# Swaps in a minibinder against a Rikenellaceae DUF3872 protein

The target is a DUF3872 domain-containing protein from Rikenellaceae, possibly a single domain of it.

Target sequence: MCAGLLAAACSDGIEVRQEYSFKISTWPLPAEVAPGEEVEIRFTLEREGDYAGAEYGFSWVQTDGKGTLRDSRGMYYTDREEYELRVVPDLDVSDPLAWRFTLWYRPTGSDDPSLRFIVTDNFGQQQEAECSFRLVESDDTV

Starting minibinder: QDEDDAYLRANGISVDEEDVQELLRQVREWLAYDRRQGISIEEGSPIYQALVRMYLEQLQRQQQQ

This is the structural model for those sequences.
Amino acid sequence: MCAGLLAAACSDGIEVRQEYSFKISTWPLPAEVAPGEEVEIRFTLEREGDYAGAEYGFSWVQTDGKGTLRDSRGMYYTDREEYELRVVPDLDVSDPLAWRFTLWYRPTGSDDPSLRFIVTDNFGQQQEAECSFRLVESDDTV
Amino acid sequence: QDEDDAYLRANGISVDEEDVQELLRQVREWLAYDRRQGISIEEGSPIYQALVRMYLEQLQRQQQQ
């Protein structure tokens, strides 16, 4: 905590604390998903400011269940591995305060999935969003 | 814009005006995002309807808590 705090306190330190804040969220998701059904997940990274030096890493964790996460080009993101957010092909930075991207989750096991989506910036700050789904069989019983 | 409001009311959904305006703003941002990805989007599309439905379902769940 020592050297970084001293540098921030000596020059423009106050501006650093609030100007790098961010949040990650998803567009509302269904509470129930059929087994094997792919779920489109729309993410928003809300940034308090447009800082040219900010860089972001993205990772995800399956705390319950099993499944896959892919992008629009068919690349699969390995559970618990961090990727530079800029590798996501759909990443849209046209609104500098609200970056948007899309990934697709598919449950592949039988347990209800629980997921954490994690964004870490190049200053060590971390934010996350969570979701879970109840697996329910498609309506075969008509 | 007016078509969006009509859609919500035609489906029997009653929400505060502030919530409706925020919903429509976010949906428009997501439609613009889809267009930038090369997806052709028309009002009333399955994508538009799904976004609206998911938001309203979550809002209703929050109001029941």

All structures and binding effects here are model predictions, and experiments might show otherwise.

## L23R/M54I

Problem. The starting design is the first reference. Binder L23 (helix 2) rests against target W27, and binder M54 (helix 3) against target P28. Is L23R/M54I predicted to favour binding?

Solution. No, it is predicted to be very unfavourable and is dropped. The model cannot place this variant reliably. A charge beside the tryptophan or a branched side chain beside the proline could be responsible.

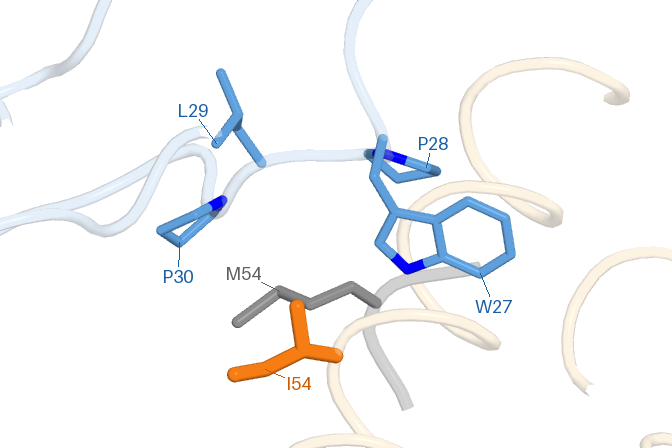
M54I laid onto the reference pose, with the old side chain gray, the new one orange and target W27, P28, L29 and P30 blue. Only one of the repeated predictions is pictured each time, with dashes for its possible hydrogen bonds; the description keeps to bonds found in a majority of the models.

## L51W

Problem. Binder L51 (helix 3) touches target W27 and R42, and its backbone hydrogen-bonds to W27. Does L51W weaken or strengthen the predicted association?

Solution. It does neither, so the reference stays. W51 touches the same residues, but the hydrogen bond goes, as does the packing of binder R36 against target S94. The larger ring apparently fits without adding anything.

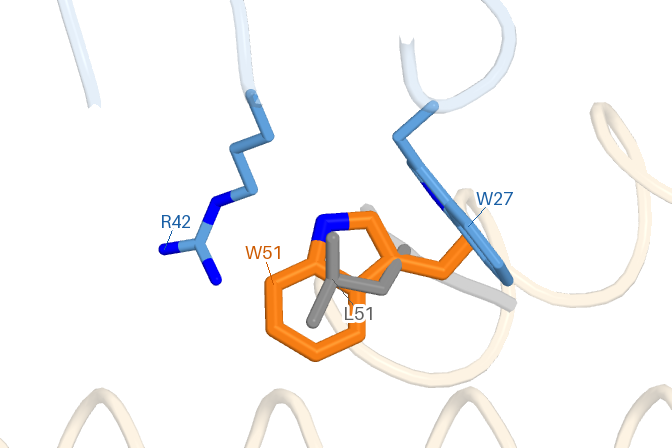
L51W with target W27 and R42.

## Q26R

Problem. Binder Q26 (helix 2) lies against target W27. Is Q26R bad news for predicted binding?

Solution. Yes, very bad news, and it is discarded. No dependable binding mode emerges. Arginine can stack on tryptophan, but here its length or charge seems to fit less well than neutral glutamine.

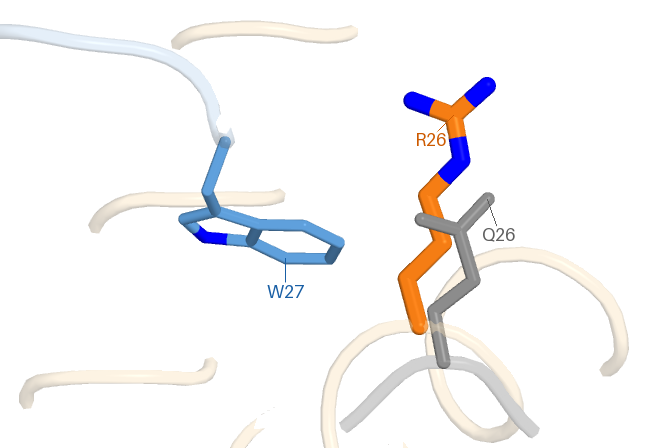
Q26R laid onto the reference pose, with target W27.

## W30Q/Y55L

Problem. Binder W30 (helix 2) nestles among target W27, R42, F43 and R100, while binder Y55 (helix 3) touches target W27 and P28. Is W30Q/Y55L likely to reinforce the interaction?

Solution. No, it likely undermines it severely, and the reference stays. The modelled placement becomes uncertain. Glutamine probably cannot replace the broad ring of W30, although Y55L may share the blame.

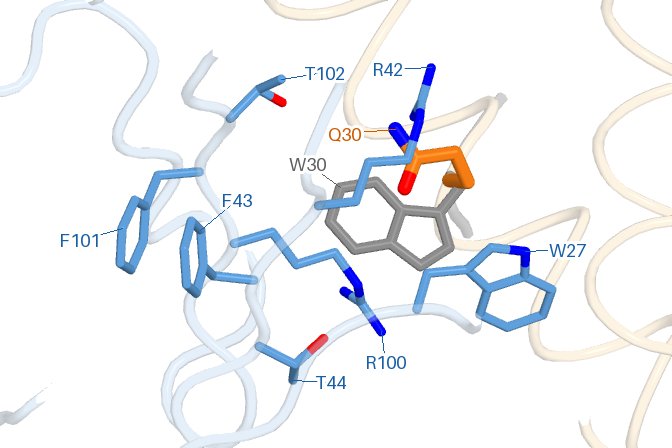
W30Q laid onto the reference pose, with target W27, R42, F43 and R100.

## V27T

Problem. Binder V27 (helix 2) sits against target W27. Does V27T strengthen the binder's predicted hold?

Solution. No, predicted binding gets weaker, so valine stays. T27 only grazes the ring, and binder L51 and M54 lose their packing against target W27 and P28, respectively. Threonine resembles valine in shape, so its hydroxyl is probably unwelcome in this nonpolar spot.

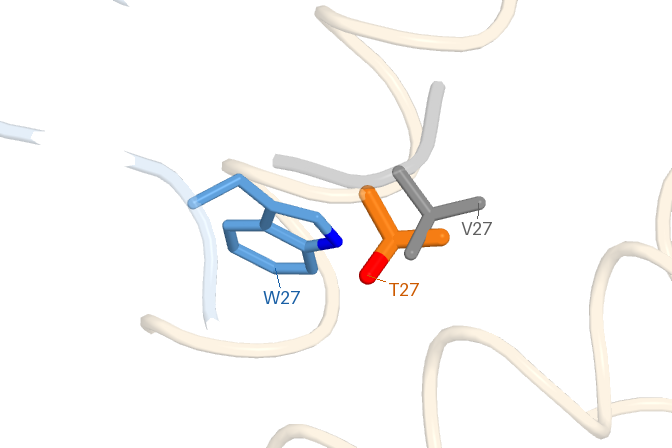
V27T with target W27.

## I39R/Y55D

Problem. Binder I39, in a loop, makes no lasting target contact, while binder Y55 touches target W27 and P28. Is I39R/Y55D a favourable change in the model?

Solution. Yes, it is predicted to be favourable and becomes the reference. R39 forms a salt bridge with target D90 and lies against target W104, while D55 makes no lasting contact. The binder shifts: its I13 and L23 replace M54 and Q58 at target P28, its N11 hydrogen-bonds to the backbone of target A31, and its R25 no longer sits near the like-charged target R100. Arginine plausibly suits an acid paired with an aromatic ring, but this variant cannot separate the swaps.

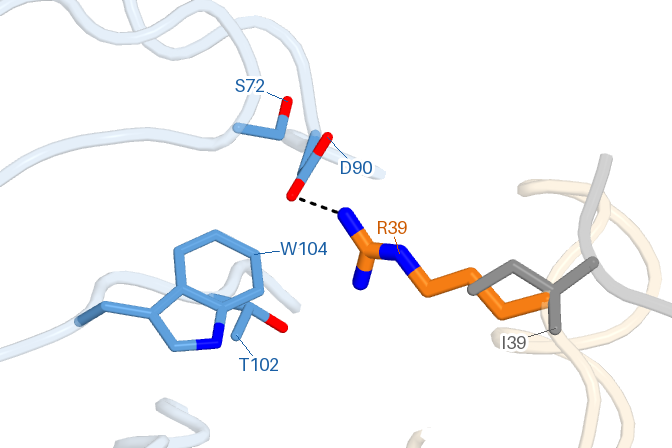
I39R with target S72, D90, T102 and W104.

## A50R

Problem. Binder A50 (helix 3) has no persistent contact with the target. Does A50R weaken or strengthen the modelled association?

Solution. It strengthens it in the model and is carried forward. R50 also makes no persistent contact, and the hydrogen bond from binder N11 to target A31 disappears. The contacts do not explain the gain.

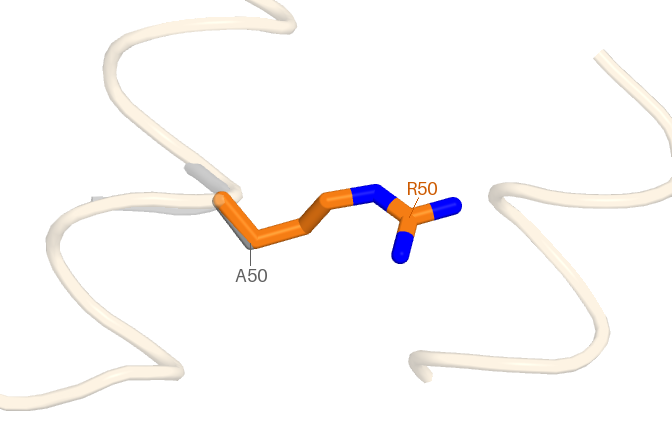
A50R, with no target residue close enough to be drawn.

## V27A/I41V

Problem. Binder V27 touches target W27, while binder I41, in a loop, has no regular target partner. Is V27A/I41V bad news for predicted binding?

Solution. No, it is good news, and both swaps join the reference. A27 still touches target W27, though binder L23 no longer does, and V41 remains without a partner. A smaller nonpolar side chain may let the ring settle better, but I41V could also contribute.

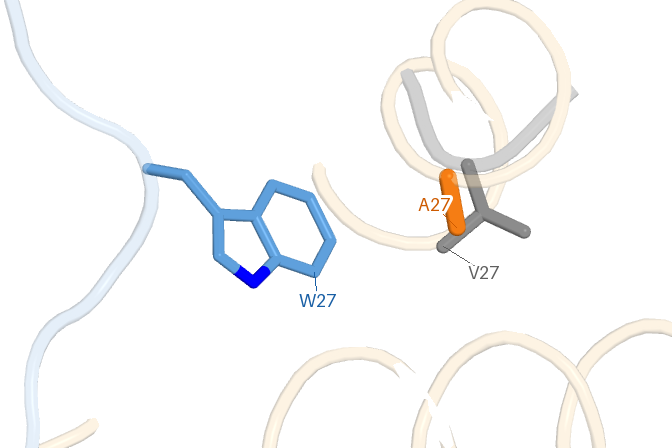
V27A with target W27.

## D34E/I47M

Problem. Binder D34 (helix 2) forms a salt bridge with target R42, and binder I47 (helix 3) covers target P28, L29 and P30. Is D34E/I47M likely to reinforce the interaction?

Solution. No, it likely undermines it badly and is set aside. The model finds no trustworthy placement. Both swaps preserve chemical character but alter reach, and either could spoil a close fit.

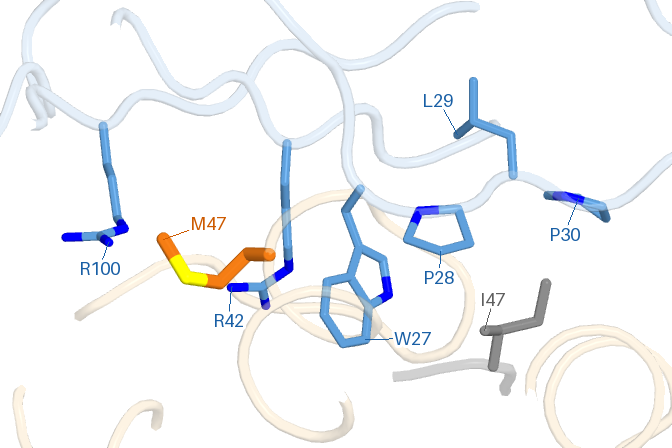
I47M laid onto the reference pose, with target W27, P28, L29 and P30.

## Q26E/A27T

Problem. Binder Q26 and A27 both touch target W27. Does Q26E/A27T strengthen the predicted hold?

Solution. No, predicted binding gets much weaker, and the reference stays. Both new residues still touch the ring, and binder L23 rejoins them, so lost contacts are not the explanation. A charge and a hydroxyl may suit this surface poorly, consistent with Q26R and V27T.

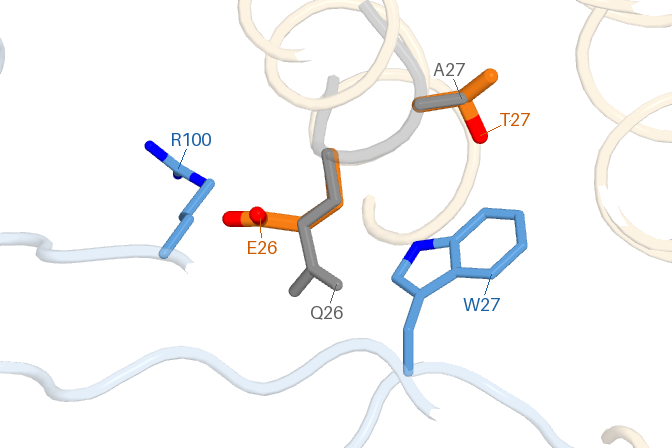
Q26E/A27T with target W27 and R100.

## I13A/W30Q

Problem. Binder I13, in a loop, touches target P28, and binder W30 contacts target W27, R42, F43 and R100. Is I13A/W30Q predicted to favour binding?

Solution. No, it is predicted to be strongly unfavourable and is dropped. The binder's position becomes uncertain. Both variants containing W30Q behave this way, which suggests the tryptophan matters, although neither tests it alone.

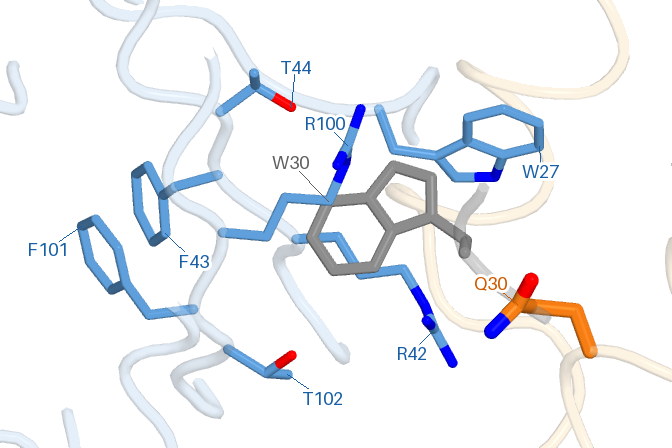
W30Q laid onto the reference pose, with target W27, R42, F43 and R100.

## E29R

Problem. Binder E29 (helix 2) lies along target R100 and forms a salt bridge with it. Does E29R weaken or strengthen the predicted association?

Solution. It does neither, so glutamate stays. R29 loses the salt bridge but still lies along target R100, and binder L23 regains target W27. That charge pair apparently contributes little, perhaps because water screens it.

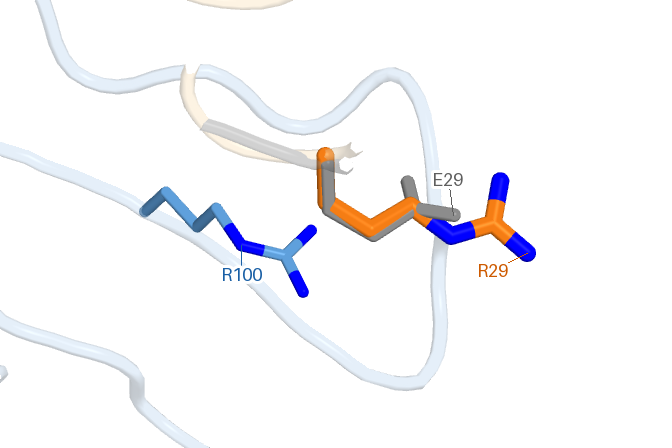
E29R with target R100.

## E43R/S45Y

Problem. In a binder loop, E43 just brushes target E40, and the backbone of S45 hydrogen-bonds to that same residue. Is E43R/S45Y bad news for predicted binding?

Solution. Yes, very bad news, and it is not kept. R43 finds no lasting partner. Y45 touches target W27, P30 and E40 and hydrogen-bonds to the backbone of target P28, but the bond to E40 goes. Binder Y48 loses target W27 while binder L23 regains it. The bulky newcomer may displace better contacts than it makes.

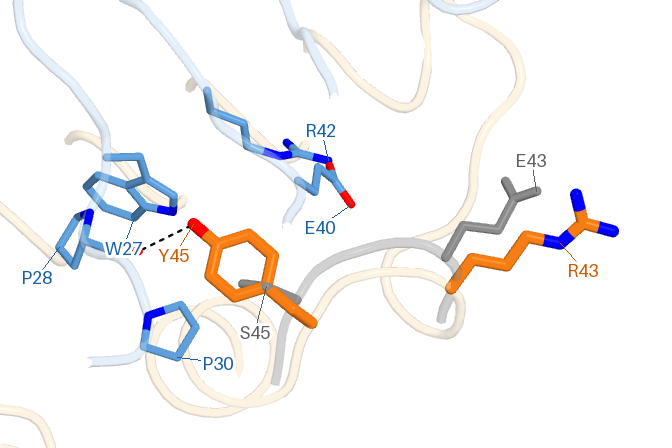
E43R/S45Y with target W27, P28, P30, E40 and R42.

## D34E

Problem. Binder D34 pairs with target R42 through a salt bridge. Is D34E alone likely to reinforce the interaction?

Solution. No, it likely undermines it severely, so aspartate stays. No reliable complex is predicted. With charge unchanged, the extra methylene probably misplaces the acid or crowds its neighbours. This swap could by itself account for the D34E/I47M result, leaving I47M unresolved.

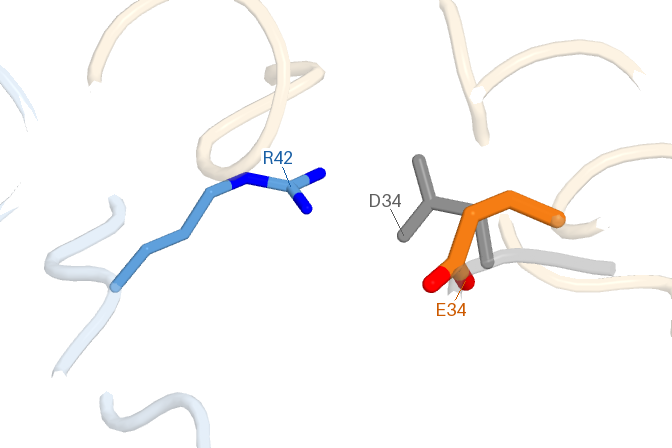
D34E laid onto the reference pose, with target R42.

## R39K/L51W

Problem. Binder R39 forms a salt bridge with target D90 and touches target W104, while binder L51 touches target W27. Does R39K/L51W strengthen the predicted hold?

Solution. No, predicted binding gets far weaker, and the reference stays. K39 loses the salt bridge and only skims W104. W51 still touches target W27, joined by binder L23. Since L51W was neutral in the starting design, lysine is the likelier cause, perhaps because it lacks arginine's flat guanidinium group.

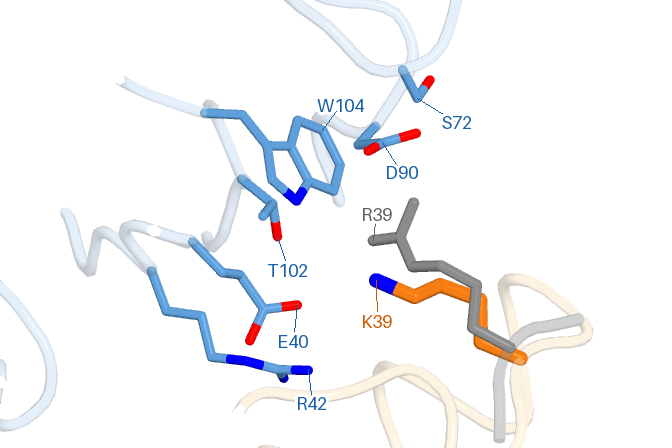
R39K with target D90, T102 and W104.

## Y48F/L51F

Problem. On helix 3, binder Y48 contacts target W27 and R42, and binder L51 contacts target W27. Is Y48F/L51F a favourable change in the model?

Solution. No, it is predicted to be very unfavourable and is discarded. F48 loses steady contact, while F51 touches both target residues and hydrogen-bonds through its backbone to W27. The binder shifts, gaining packing from its L23 and Y33 but losing its I13 contact and the hydrogen bonds from its R36 and S45. Binder D34 also nears the like-charged target E40. The missing hydroxyl or the new ring could drive this rearrangement.

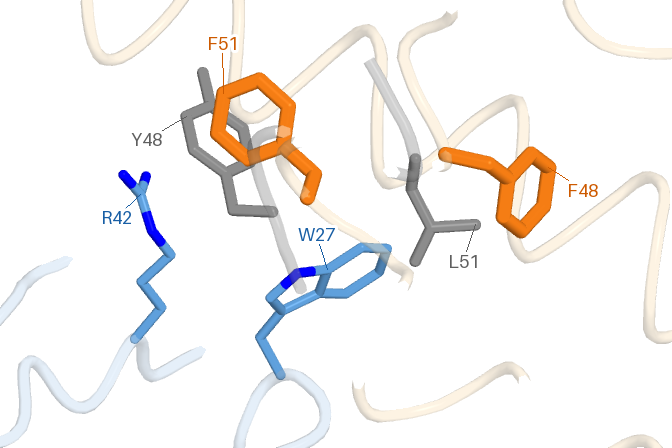
Y48F/L51F with target W27 and R42.

## R39Q

Problem. Binder R39 links target D90 and W104. Does R39Q weaken or strengthen the predicted association?

Solution. It weakens it greatly in the model, so arginine stays. Q39 holds neither partner, binder Y33 loses its hydrogen bond to the target D90 side chain, and binder I47 leaves target L29. This isolates the value of R39, and alongside R39K suggests that both its charge and shape matter.

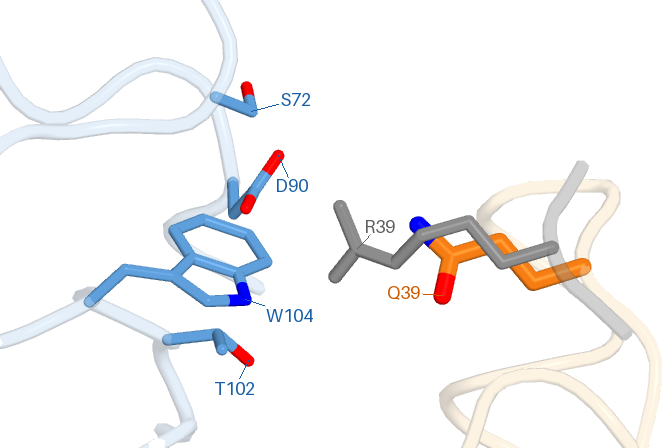
R39Q with target S72, D90, T102 and W104.

## The resulting design

The best design carries V27A/I39R/I41V/A50R/Y55D. It is predicted to bind far better than the start, with a confidently modelled interface.

Final sequence: QDEDDAYLRANGISVDEEDVQELLRQAREWLAYDRRQGRSVEEGSPIYQRLVRMDLEQLQRQQQQ

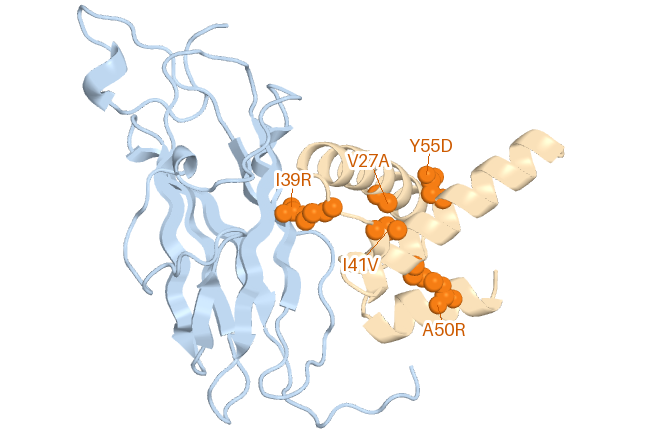
The final complex, with the target pale blue, the binder pale orange and side chains that differ from the start as orange spheres.

## What this target wants

Around target W27 and the P28–P30 loop, the predictions favour mostly nonpolar cover, supplied by binder I13, L23, A27, I47, Y48 and L51, together with neutral Q26. Binder W30 extends this surface to target R42, F43 and R100 and appears to need its large ring.

Among the polar contacts, the clearest predicted preferences are for aspartate at binder position 34, facing target R42, and arginine at 39, facing target D90 and W104. Binder Y33, R36 and Q37 add hydrogen bonds or a salt bridge around target D90, D92, S94 and T102, though none is tested by a swap. Binder position 29 tolerates either charge, and R50 helps for reasons the contacts do not reveal.

The predictions argue against charge at binder position 26, threonine at 27, glutamate at 34, and glutamine or probably lysine at 39. Extra bulk at 45 or 51 brings no predicted gain in the variants tried. Overall, the model favours side chains of the right length and shape, and keeping a charge or adding contacts is not enough.